A binder at this site on bacterial ureidoglycolate hydrolase has to deal with a surface made largely of loops, where acidic and basic side chains sit among small hydrophobic patches and backbone groups. Covering the greasy parts means taking water away from their polar neighbours, which then need new partners. Here an antibody Fv was mutated against that surface, with each variant built on the best design so far (the working design) and compared with it. All structures and binding effects below are model predictions, not experimental findings.

Target: MKLVVRSLEQEIFKPFGRVLEPWSQEIPEVTEPGAFDFFVLFKESATSWQVGYLEQKADAFCRLECHPNTPEVFVPLKGESVIVLANTPVQQGQITAFRLDKPVVLNCGVWHGVISLDGLSEILIVENSDVIDEYFDLEKPIDVSVLG

Starting Fv: VH: EVQLQQSGPELVQPGASVKISCKTSGYDFLLNHMHWVKQSHGKSLEWIGGIFPGSGSTSYKQSFKDKATLTVDKSSSTAYMELNSLTSEDSAVYYCATLQTDYWGQGTLVTVSA VL: DILLTQSPAILSVSPGERVSFSCRASQSVDFYMHWFQQRINGSPRLLIEYISFLASGIPSRFSGSGSGTDFTLTINSVESEDIADYYCQQRTGGRATFGSGTKLEIK

Computed backbone of the complex, before any changes:
């Protein structure tokens, strides 16, 4: 089965989280005319948080990961990557793929895996520092051969 | 059907350069790395380098960094490898291949005559 | 770069015998190990991907196993069409390495 690699569009991405860019008619939280417009795109209470730097070199993965209690922000900086997503229950035939070329936040409990298309992707990760990881082992690794 | 069709054999003098083409069809050229592999007569396969056509990003085995240059032409779905400063040790068959999806060109024989 | 050492260089067996090909990596390669077959005058073709998964159209007499740095390709009952060179390959991060190769001969 081939997975279509989708563009990050909020309507399509909505089941998994939010694409972190202002919408065309979104009102800024703070504005200074002639100077800046500031938008709050995601807001959540956290006791503590961390910023990680992911150097993704893998072009295949054999398990999906989720964080049942906390969201996760992915900010692509360099390279070409695909993020593979699923809601529960996880099956290889029930996964959705997006080109990860814009920042996103994933809802709690979204199963995910990332591959680099061009050998090295650099992604900034913002998340709770007390994050809980759960894993789902795939029967066969997912790689570019399943993308359409 | 998938095809990787390489340019024909090359007979060249030492010190010259050669550019081998690999014209592709039947698969998503932009999503798949193109790799180049050397095989001297009677010897093992040796990875030279790879290029991701979508971004043009390349990687090379260290011993080939100053020998080989990989490029692509997206509009014609064609990959290229240029070998410079040829010596008799460069005489080999050279393959293009999408290693992850197992498509291989037919090979291009390069012969560097003394 | 990762070095893959295959042993032995030549295996000489009779039809119907079980044969195993060894591949040792200079460092752990996780599950990124694959096996290729190259018949005389042919291009290589994929036999096994990700240690143990048969590629499409590959007979069930072929199998793969291993972990970490030590990997094995096995043919349970060798047939004459299996005369070929066999290569292990590590691949990830846009890079690849082939092993030194093992030649299978039929007596």
């Amino acid at each position: 089965m081939k997975l279509v690699v989708r563009s990050l569009e909020q309507e399509i991405f909505k089941p998994f989280g939010r694409v972190l860019e202002p919408w065309s008619q979104e009102i800024p939280e703070v504005t200074e005319p002639g100077a800046f417009d500031f938008f709050v795109l995601f807001k959540e209470s956290a006791t503590s948080w961390q910023v990680g730097y992911l150097e993704q070199k893998a072009d295949a993965f054999c398990r999906l990961e989720c964080h049942p209690n906390t969201p996760e922000v992915f900010v692509p900086l360099k390279g070409e990557s695909v993020i593979v997503l699923a809601n529960t229950p996880v099956q290889q035939g029930q996964i959705t793929a997006f080109r990860l070329d814009k920042p996103v936040v994933l809802n709690c409990g979204v199963w995910h895996g990332v591959i680099s298309l061009d050998g090295l992707s650099e992604i900034l990760i913002v998340e709770n520092s007390d994050v809980i990881d759960e894993y789902f082992d795939l029967e066969k690794p997912i790689d570019v051969s399943v993308l359409g | 059907e998938v095809q990787l069709q390489q340019s024909g054999p090359e007979l060249v003098q030492p010190g010259a350069s050669v550019k081998i083409s690999c014209k592709t069809s039947g698969y998503d050229f932009l999503l798949n790395h193109m790799h180049w592999v050397k095989q001297s007569h009677g010897k093992s396969l040796e990875w030279i380098g790879g290029i991701f056509p979508g971004s043009g990003s390349t990687s090379y085995k260290q011993s080939f960094k100053d020998k080989a240059t990989l490029t692509v032409d997206k509009s014609s779905s064609t990959a290229y490898m240029e070998l410079n400063s040829l010596t008799s040790e460069d005489s080999a068959v050279y393959y293009c291949a999408t290693l992850q999806t197992d498509y291989w060109g037919q090979g291009t024989l390069v012969t560097v005559s003394a | 770069d990762i070095l893959l050492t295959q042993s032995p260089a030549i295996l000489s067996v009779s039809p119907g015998e079980r044969v195993s090909f060894s591949c040792r990596a200079s460092q752990s390669v996780d599950f990124y190990m694959h096996w290729f077959q190259q018949r005389i005058n042919g291009s290589p073709r994929l036999l096994i991907e990700y240690i143990s998964f048969l590629a499409s159209g590959i007979p069930s007499r072929f199998s793969g196993s291993g972990s970490g740095t030590d990997f094995t390709l096995t043919i349970n009952s060798v047939e004459s069409e299996d005369i070929a060179d066999y290569y292990c390959q590590q691949r990830t991060g846009g890079r690849a390495t082939f092993g030194s190769g093992t030649k299978l001969e039929i007596k």

H: and L: mark the antibody's heavy and light chains, and residues without a prefix belong to the target. Numbering runs sequentially along each chain and follows no antibody scheme.

The first variant combined H:S57->R in CDR-H2 with L:T92->N in CDR-L3, and predicted affinity increased. The serine had only grazed D118, whereas arginine lay against D118 and L120, bringing positive charge to an acidic spot. L:T92 had skimmed K57, A58 and D59, while asparagine hydrogen-bonded to the D59 backbone. Next door, L:G93 traded its backbone bond with K57 for one with D59. Either mutation could have driven the gain, and both entered the working design.

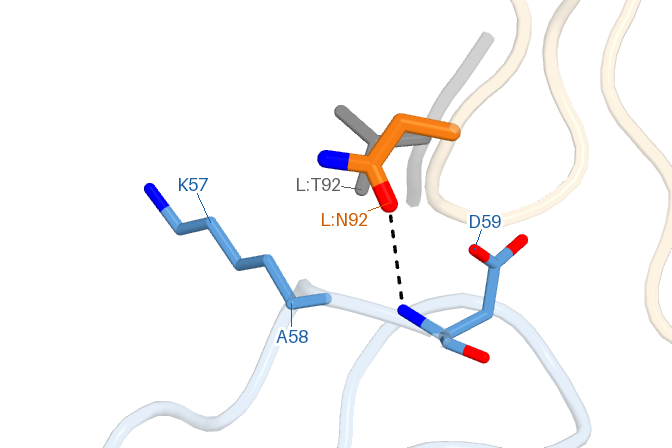
L:T92->N beside K57, A58 and D59, with the old side chain in gray, the new one in orange and target residues in blue. These views use one predicted model apiece and draw its polar contacts as dashes; the discussion ignores those that don't recur across predictions.

H:F52->V, in CDR-H2, underperformed in silico. Phenylalanine had spanned E80, L117 and D118, but valine reached only the latter two. H:H33 also stopped resting against D118, and H:R57 against L120. Valine is still hydrophobic, so the likely problem was the loss of the ring's reach and breadth.

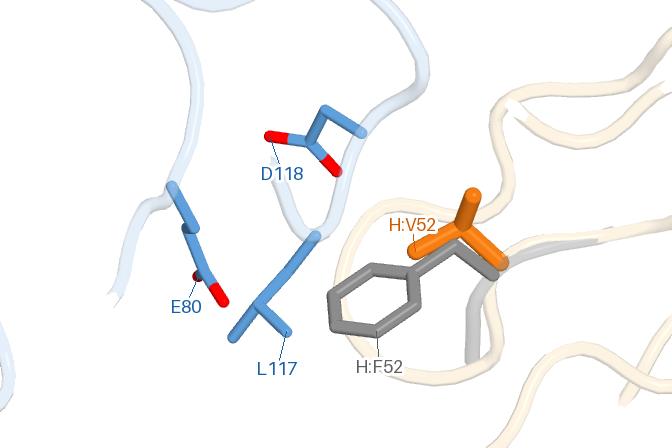
H:F52->V with target residues E80, L117 and D118.

Pairing H:S55->Y in CDR-H2 with the reversion L:N92->T decreased predicted affinity. Tyrosine gave up the serine's hydrogen bond to D118, bonding instead to the G79 backbone and lying across G79, E80 and D118. Threonine still hydrogen-bonded to D59, but the backbone bond made by asparagine disappeared, as did the bond from L:G93. The added surface apparently did not pay for the altered polar contacts, though the blame cannot be divided.

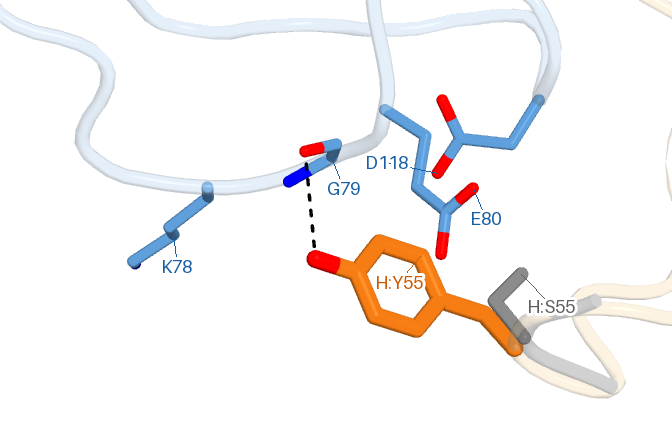
H:S55->Y near K78, G79, E80 and D118.

With H:L99->Y in CDR-H3, predicted affinity rose. Leucine had made no lasting contact, while tyrosine leaned against D59 and hydrogen-bonded to it, plausibly because a long ring tipped with a hydroxyl could do both jobs. The wider interface shifted too: H:Y27 and H:N32 met V146, and H:L31 met R99, while packing was lost between H:Q100 and V144, L:E49 and K140, and L:F53 and E139. The tyrosine was carried forward.

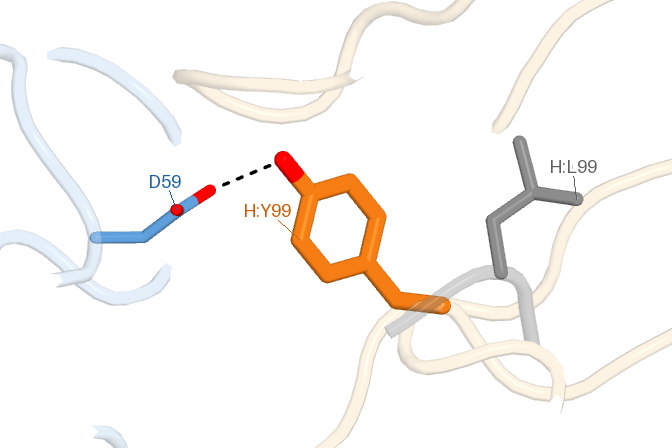
H:L99->Y next to target residue D59.

The variant H:F52->A underperformed the working design in silico. Of the phenylalanine's partners, alanine kept only D118, losing E80 and L117, and H:S55 slipped away from E80 as well. As with valine, a smaller side chain seemed unable to cover this patch.

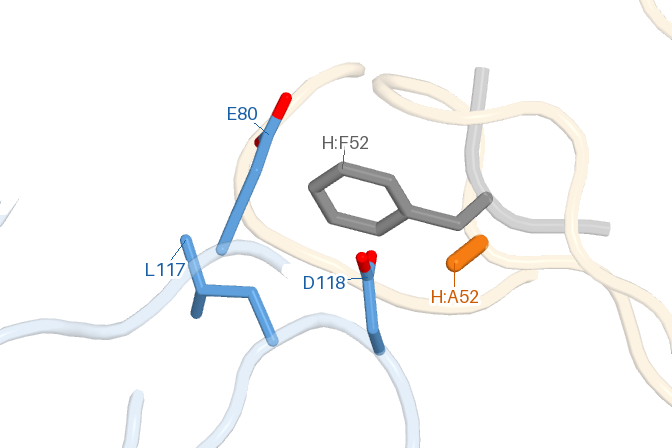
H:F52->A shown against E80, L117 and D118.

In CDR-L1, L:Y32->S lowered predicted affinity. Tyrosine had rested on A60 and hydrogen-bonded to its backbone, whereas serine had no persistent partner. The backbone bonds from H:H33 to L117 and from L:N92 to D59 also went, along with the H:L31 contact with R99. A hydroxyl alone was probably of little use without the ring to carry it to the target.

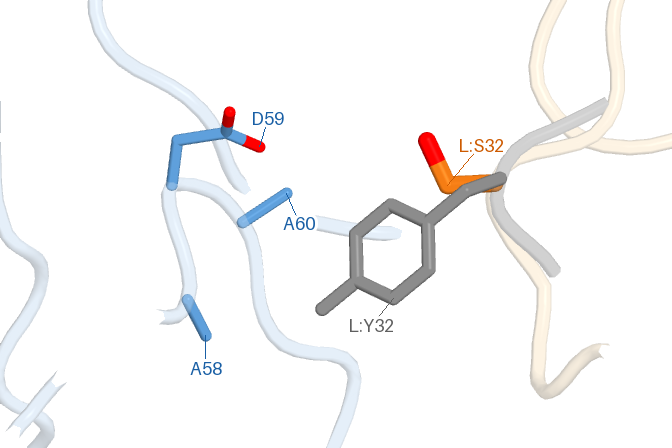
L:Y32->S alongside A58, D59 and A60.

H:L31->F in CDR-H1 and L:Y32->W were tried together, and the pair underperformed in silico. Phenylalanine kept R99 and added L117 and V146. Tryptophan spread over A58, D59 and A60 but lacked the bond to the A60 backbone. H:D28 reached V146 and the H:Q100 backbone bonded to K2, while H:Y27 and H:N32 left V146 and H:S55 left E80. Both replacements for L:Y32 had now lost the same hydrogen bond, which suggests it mattered, although H:F31 may have contributed here.

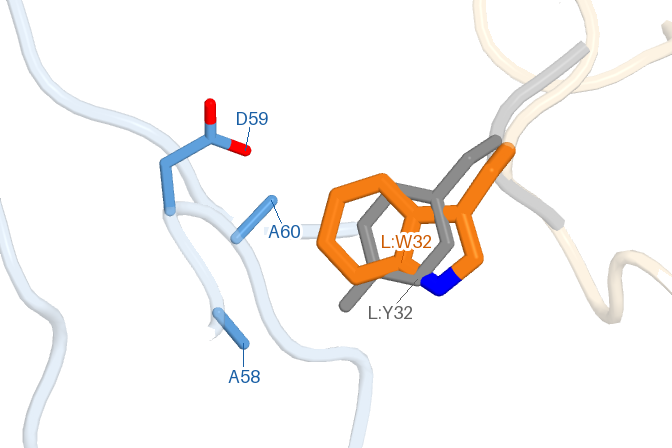
L:Y32->W with A58, D59 and A60.

Combining H:H33->N in CDR-H1 with the reversion H:Y99->L left predicted affinity essentially unchanged. Asparagine preserved the histidine's bond to the L117 backbone but no longer lay against D118, and leucine gave up the tyrosine's hold on D59. H:L31 moved from R99 to L117, V144 and L147, while H:Y27 and H:N32 lost V146. Since the tyrosine had helped on its own, asparagine may have offset its removal. The working design stayed as it was.

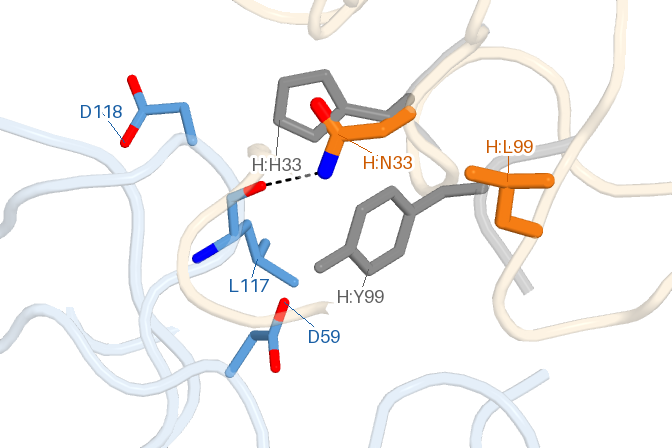
H:H33->N and H:Y99->L with D59, L117 and D118.

Predicted affinity fell sharply with L:Y50->N in CDR-L2. Tyrosine had lain against A60, P141 and D143 and hydrogen-bonded to D143, tying together separate stretches of the target. Asparagine touched only P141, and the salt bridge from framework residue L:E49 to K140 disappeared. A short amide presumably could neither cover the alanine and proline together nor reach the aspartate.

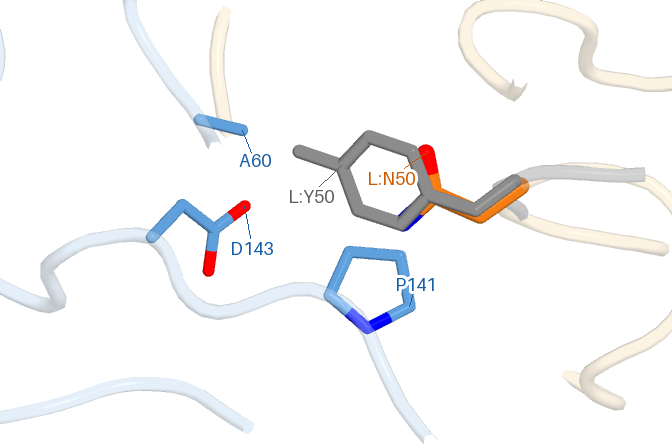
L:Y50->N near A60, P141 and D143.

The CDR-L2 double mutation L:Y50->I and L:F53->I underperformed by a wide margin in silico. It removed both the tyrosine and the ring that had lain along K140 and P141. The model could not place this Fv reliably, so no new contacts can be described. Hydrophobicity alone seemed a poor substitute for the aromatics, though the share due to L:F53 is unknown.

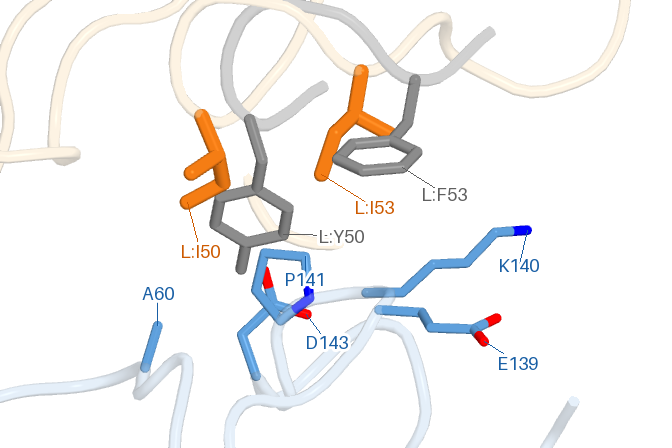
L:Y50->I and L:F53->I with A60, E139, K140, P141 and D143.

For H:F52->E together with L:N92->P, the decrease in predicted affinity was large. Again there was no trustworthy bound arrangement. Glutamate would put negative charge where the ring had met the acidic E80 and D118, while proline lacks the side-chain amide available for bonding to D59 and would constrain CDR-L3. Either explanation is plausible, and this variant cannot separate them.

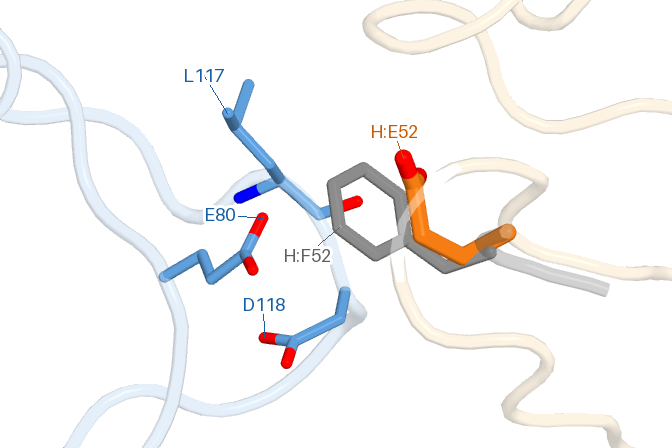
H:F52->E beside E80, L117 and D118.

H:R57->Y, with H:D102->N in CDR-H3, decreased predicted affinity. In the working design, arginine formed a salt bridge with D118 and bonded to the L120 backbone, whereas tyrosine merely rested on D118. H:D102 had only brushed K2, and asparagine found no regular partner. H:Y27 and H:N32 also lost V146, and H:S55 lost E80. Removing the charge pair is the most obvious suspect, but it was not tested alone.

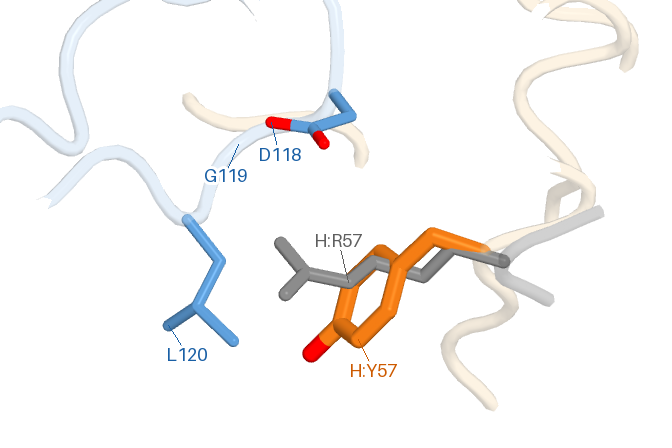
H:R57->Y with D118, G119 and L120.

On its own, L:Y50->K greatly underperformed in silico. No credible complex emerged to replace the one in which tyrosine contacted A60, P141 and D143. Lysine might look like a natural partner for D143, but it offers no flat face for the alanine and proline, and it would bring positive charge near K140. Every replacement tried here pointed toward a need for the tyrosine's shape and hydroxyl.

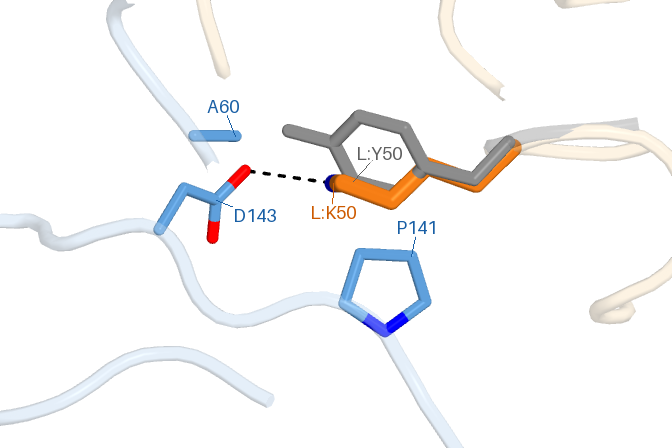
L:Y50->K alongside A60, P141 and D143.

The adjacent CDR-L3 mutations L:N92->H and L:G93->L reduced predicted affinity. Histidine bonded to the backbone of K57 instead of D59. Leucine kept the glycine's backbone bond to D59 and added contacts with K57 and G119. On the heavy chain, however, H:H33 lost its packing with D118, H:S55 lost E80, and H:R57 lost its bond to L120. The added bulk may have nudged the heavy chain out of position.

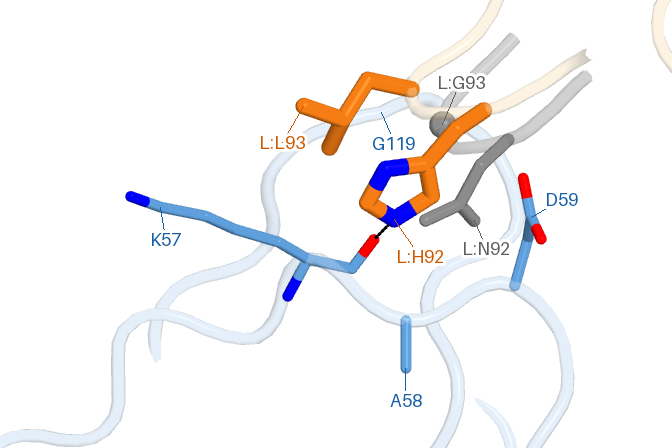
L:N92->H and L:G93->L near K57, A58, D59 and G119.

H:N32->S with H:H33->N, both in CDR-H1, outperformed the working design in silico. Serine stayed against V146, as asparagine had, while H:N33 kept neither the histidine's bond to the L117 backbone nor its contact with D118. The gains appeared in CDR-H3, where H:Y99 bonded to the D59 backbone and H:Q100 met and hydrogen-bonded to K2. The L:E49 salt bridge to K140 was lost. The local contacts do not explain the improvement, but smaller side chains may have let CDR-H3 settle better. Both mutations were kept.

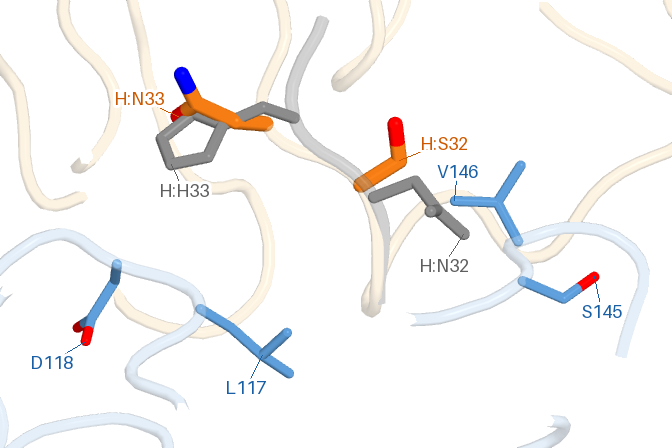
H:N32->S and H:H33->N with L117, D118, S145 and V146.

Predicted affinity went down with H:Y99->L plus H:Q100->N. Leucine lost the tyrosine's contacts with D59 and V144. Asparagine, one carbon shorter than glutamine, still bonded to D143 but no longer to K2 or the V144 backbone. H:Y27, H:D28 and H:S32 all let go of V146. L:E49 regained its salt bridge with K140 and L:F53 touched E139 again, but that apparently did not make up for the shorter reach of CDR-H3.

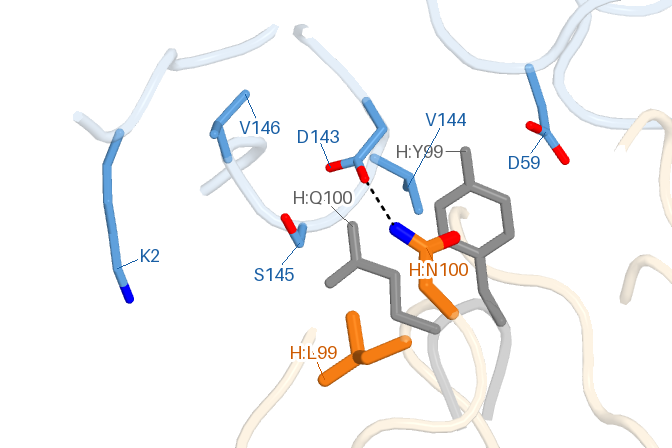
H:Y99->L and H:Q100->N among K2, D59, D143, V144, S145 and V146.

H:G54->T in CDR-H2, combined with H:Y103->F in CDR-H3, caused a large decrease in predicted affinity. Threonine touched E80, where glycine had made no regular contact, and phenylalanine lost the tyrosine's faint contact with L147. Once more H:Y27, H:D28 and H:S32 left V146 while L:E49 returned to K140. The small changes at the mutated positions hardly account for such a drop. A branched residue may have strained a turn that needed glycine, but that is a guess.

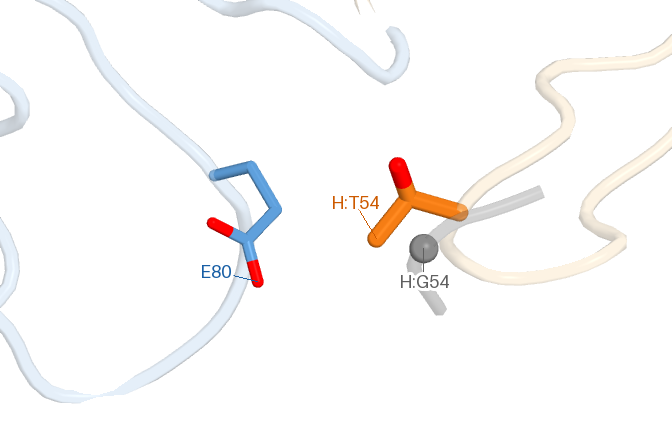
H:G54->T next to target residue E80.

The best design overall carried H:N32->S, H:H33->N, H:S57->R, H:L99->Y and L:T92->N. It far outperformed the starting Fv in silico, and its interface was predicted with confidence.

Final Fv: VH: EVQLQQSGPELVQPGASVKISCKTSGYDFLLSNMHWVKQSHGKSLEWIGGIFPGSGRTSYKQSFKDKATLTVDKSSSTAYMELNSLTSEDSAVYYCATYQTDYWGQGTLVTVSA VL: DILLTQSPAILSVSPGERVSFSCRASQSVDFYMHWFQQRINGSPRLLIEYISFLASGIPSRFSGSGSGTDFTLTINSVESEDIADYYCQQRNGGRATFGSGTKLEIK

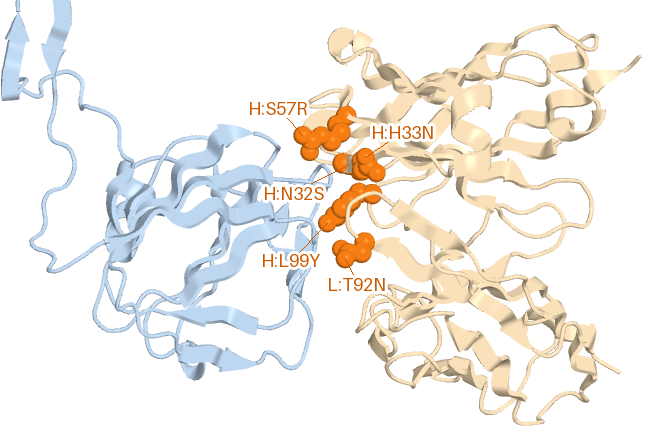
The whole final complex, with the target in pale blue, the binder in pale orange and side chains that differ from the start as orange spheres.

For this target, the predictions favored aromatic anchors supported by well-placed hydrogen bonds. The clearest requirement was L:Y50, covering A60 and P141 while bonding to D143. H:F52 supplied a broad ring across E80, L117 and D118, and the tyrosines L:Y32 and H:Y99 reached the backbone of A60 and D59, respectively. L:F31 and L:F53 added aromatic cover around P141, though neither was tested alone.

Around those anchors, with evidence only from paired mutations, the predictions favored a positive H:R57 and a small hydrogen-bonding H:S55 at D118, and L:N92 beside L:G93 at D59. They also favored the long amide of H:Q100 between K2 and D143, and compact polar residues at H:32 and H:33, with CDR-H1 lying against V146.

The changes to avoid, on these predictions, were shrinking the anchors or exchanging them for charged or aliphatic residues. Added bulk at H:31, H:54, H:55, L:32 or L:93 also deserves caution, since each touched more of the target yet appeared only in variants that underperformed in silico.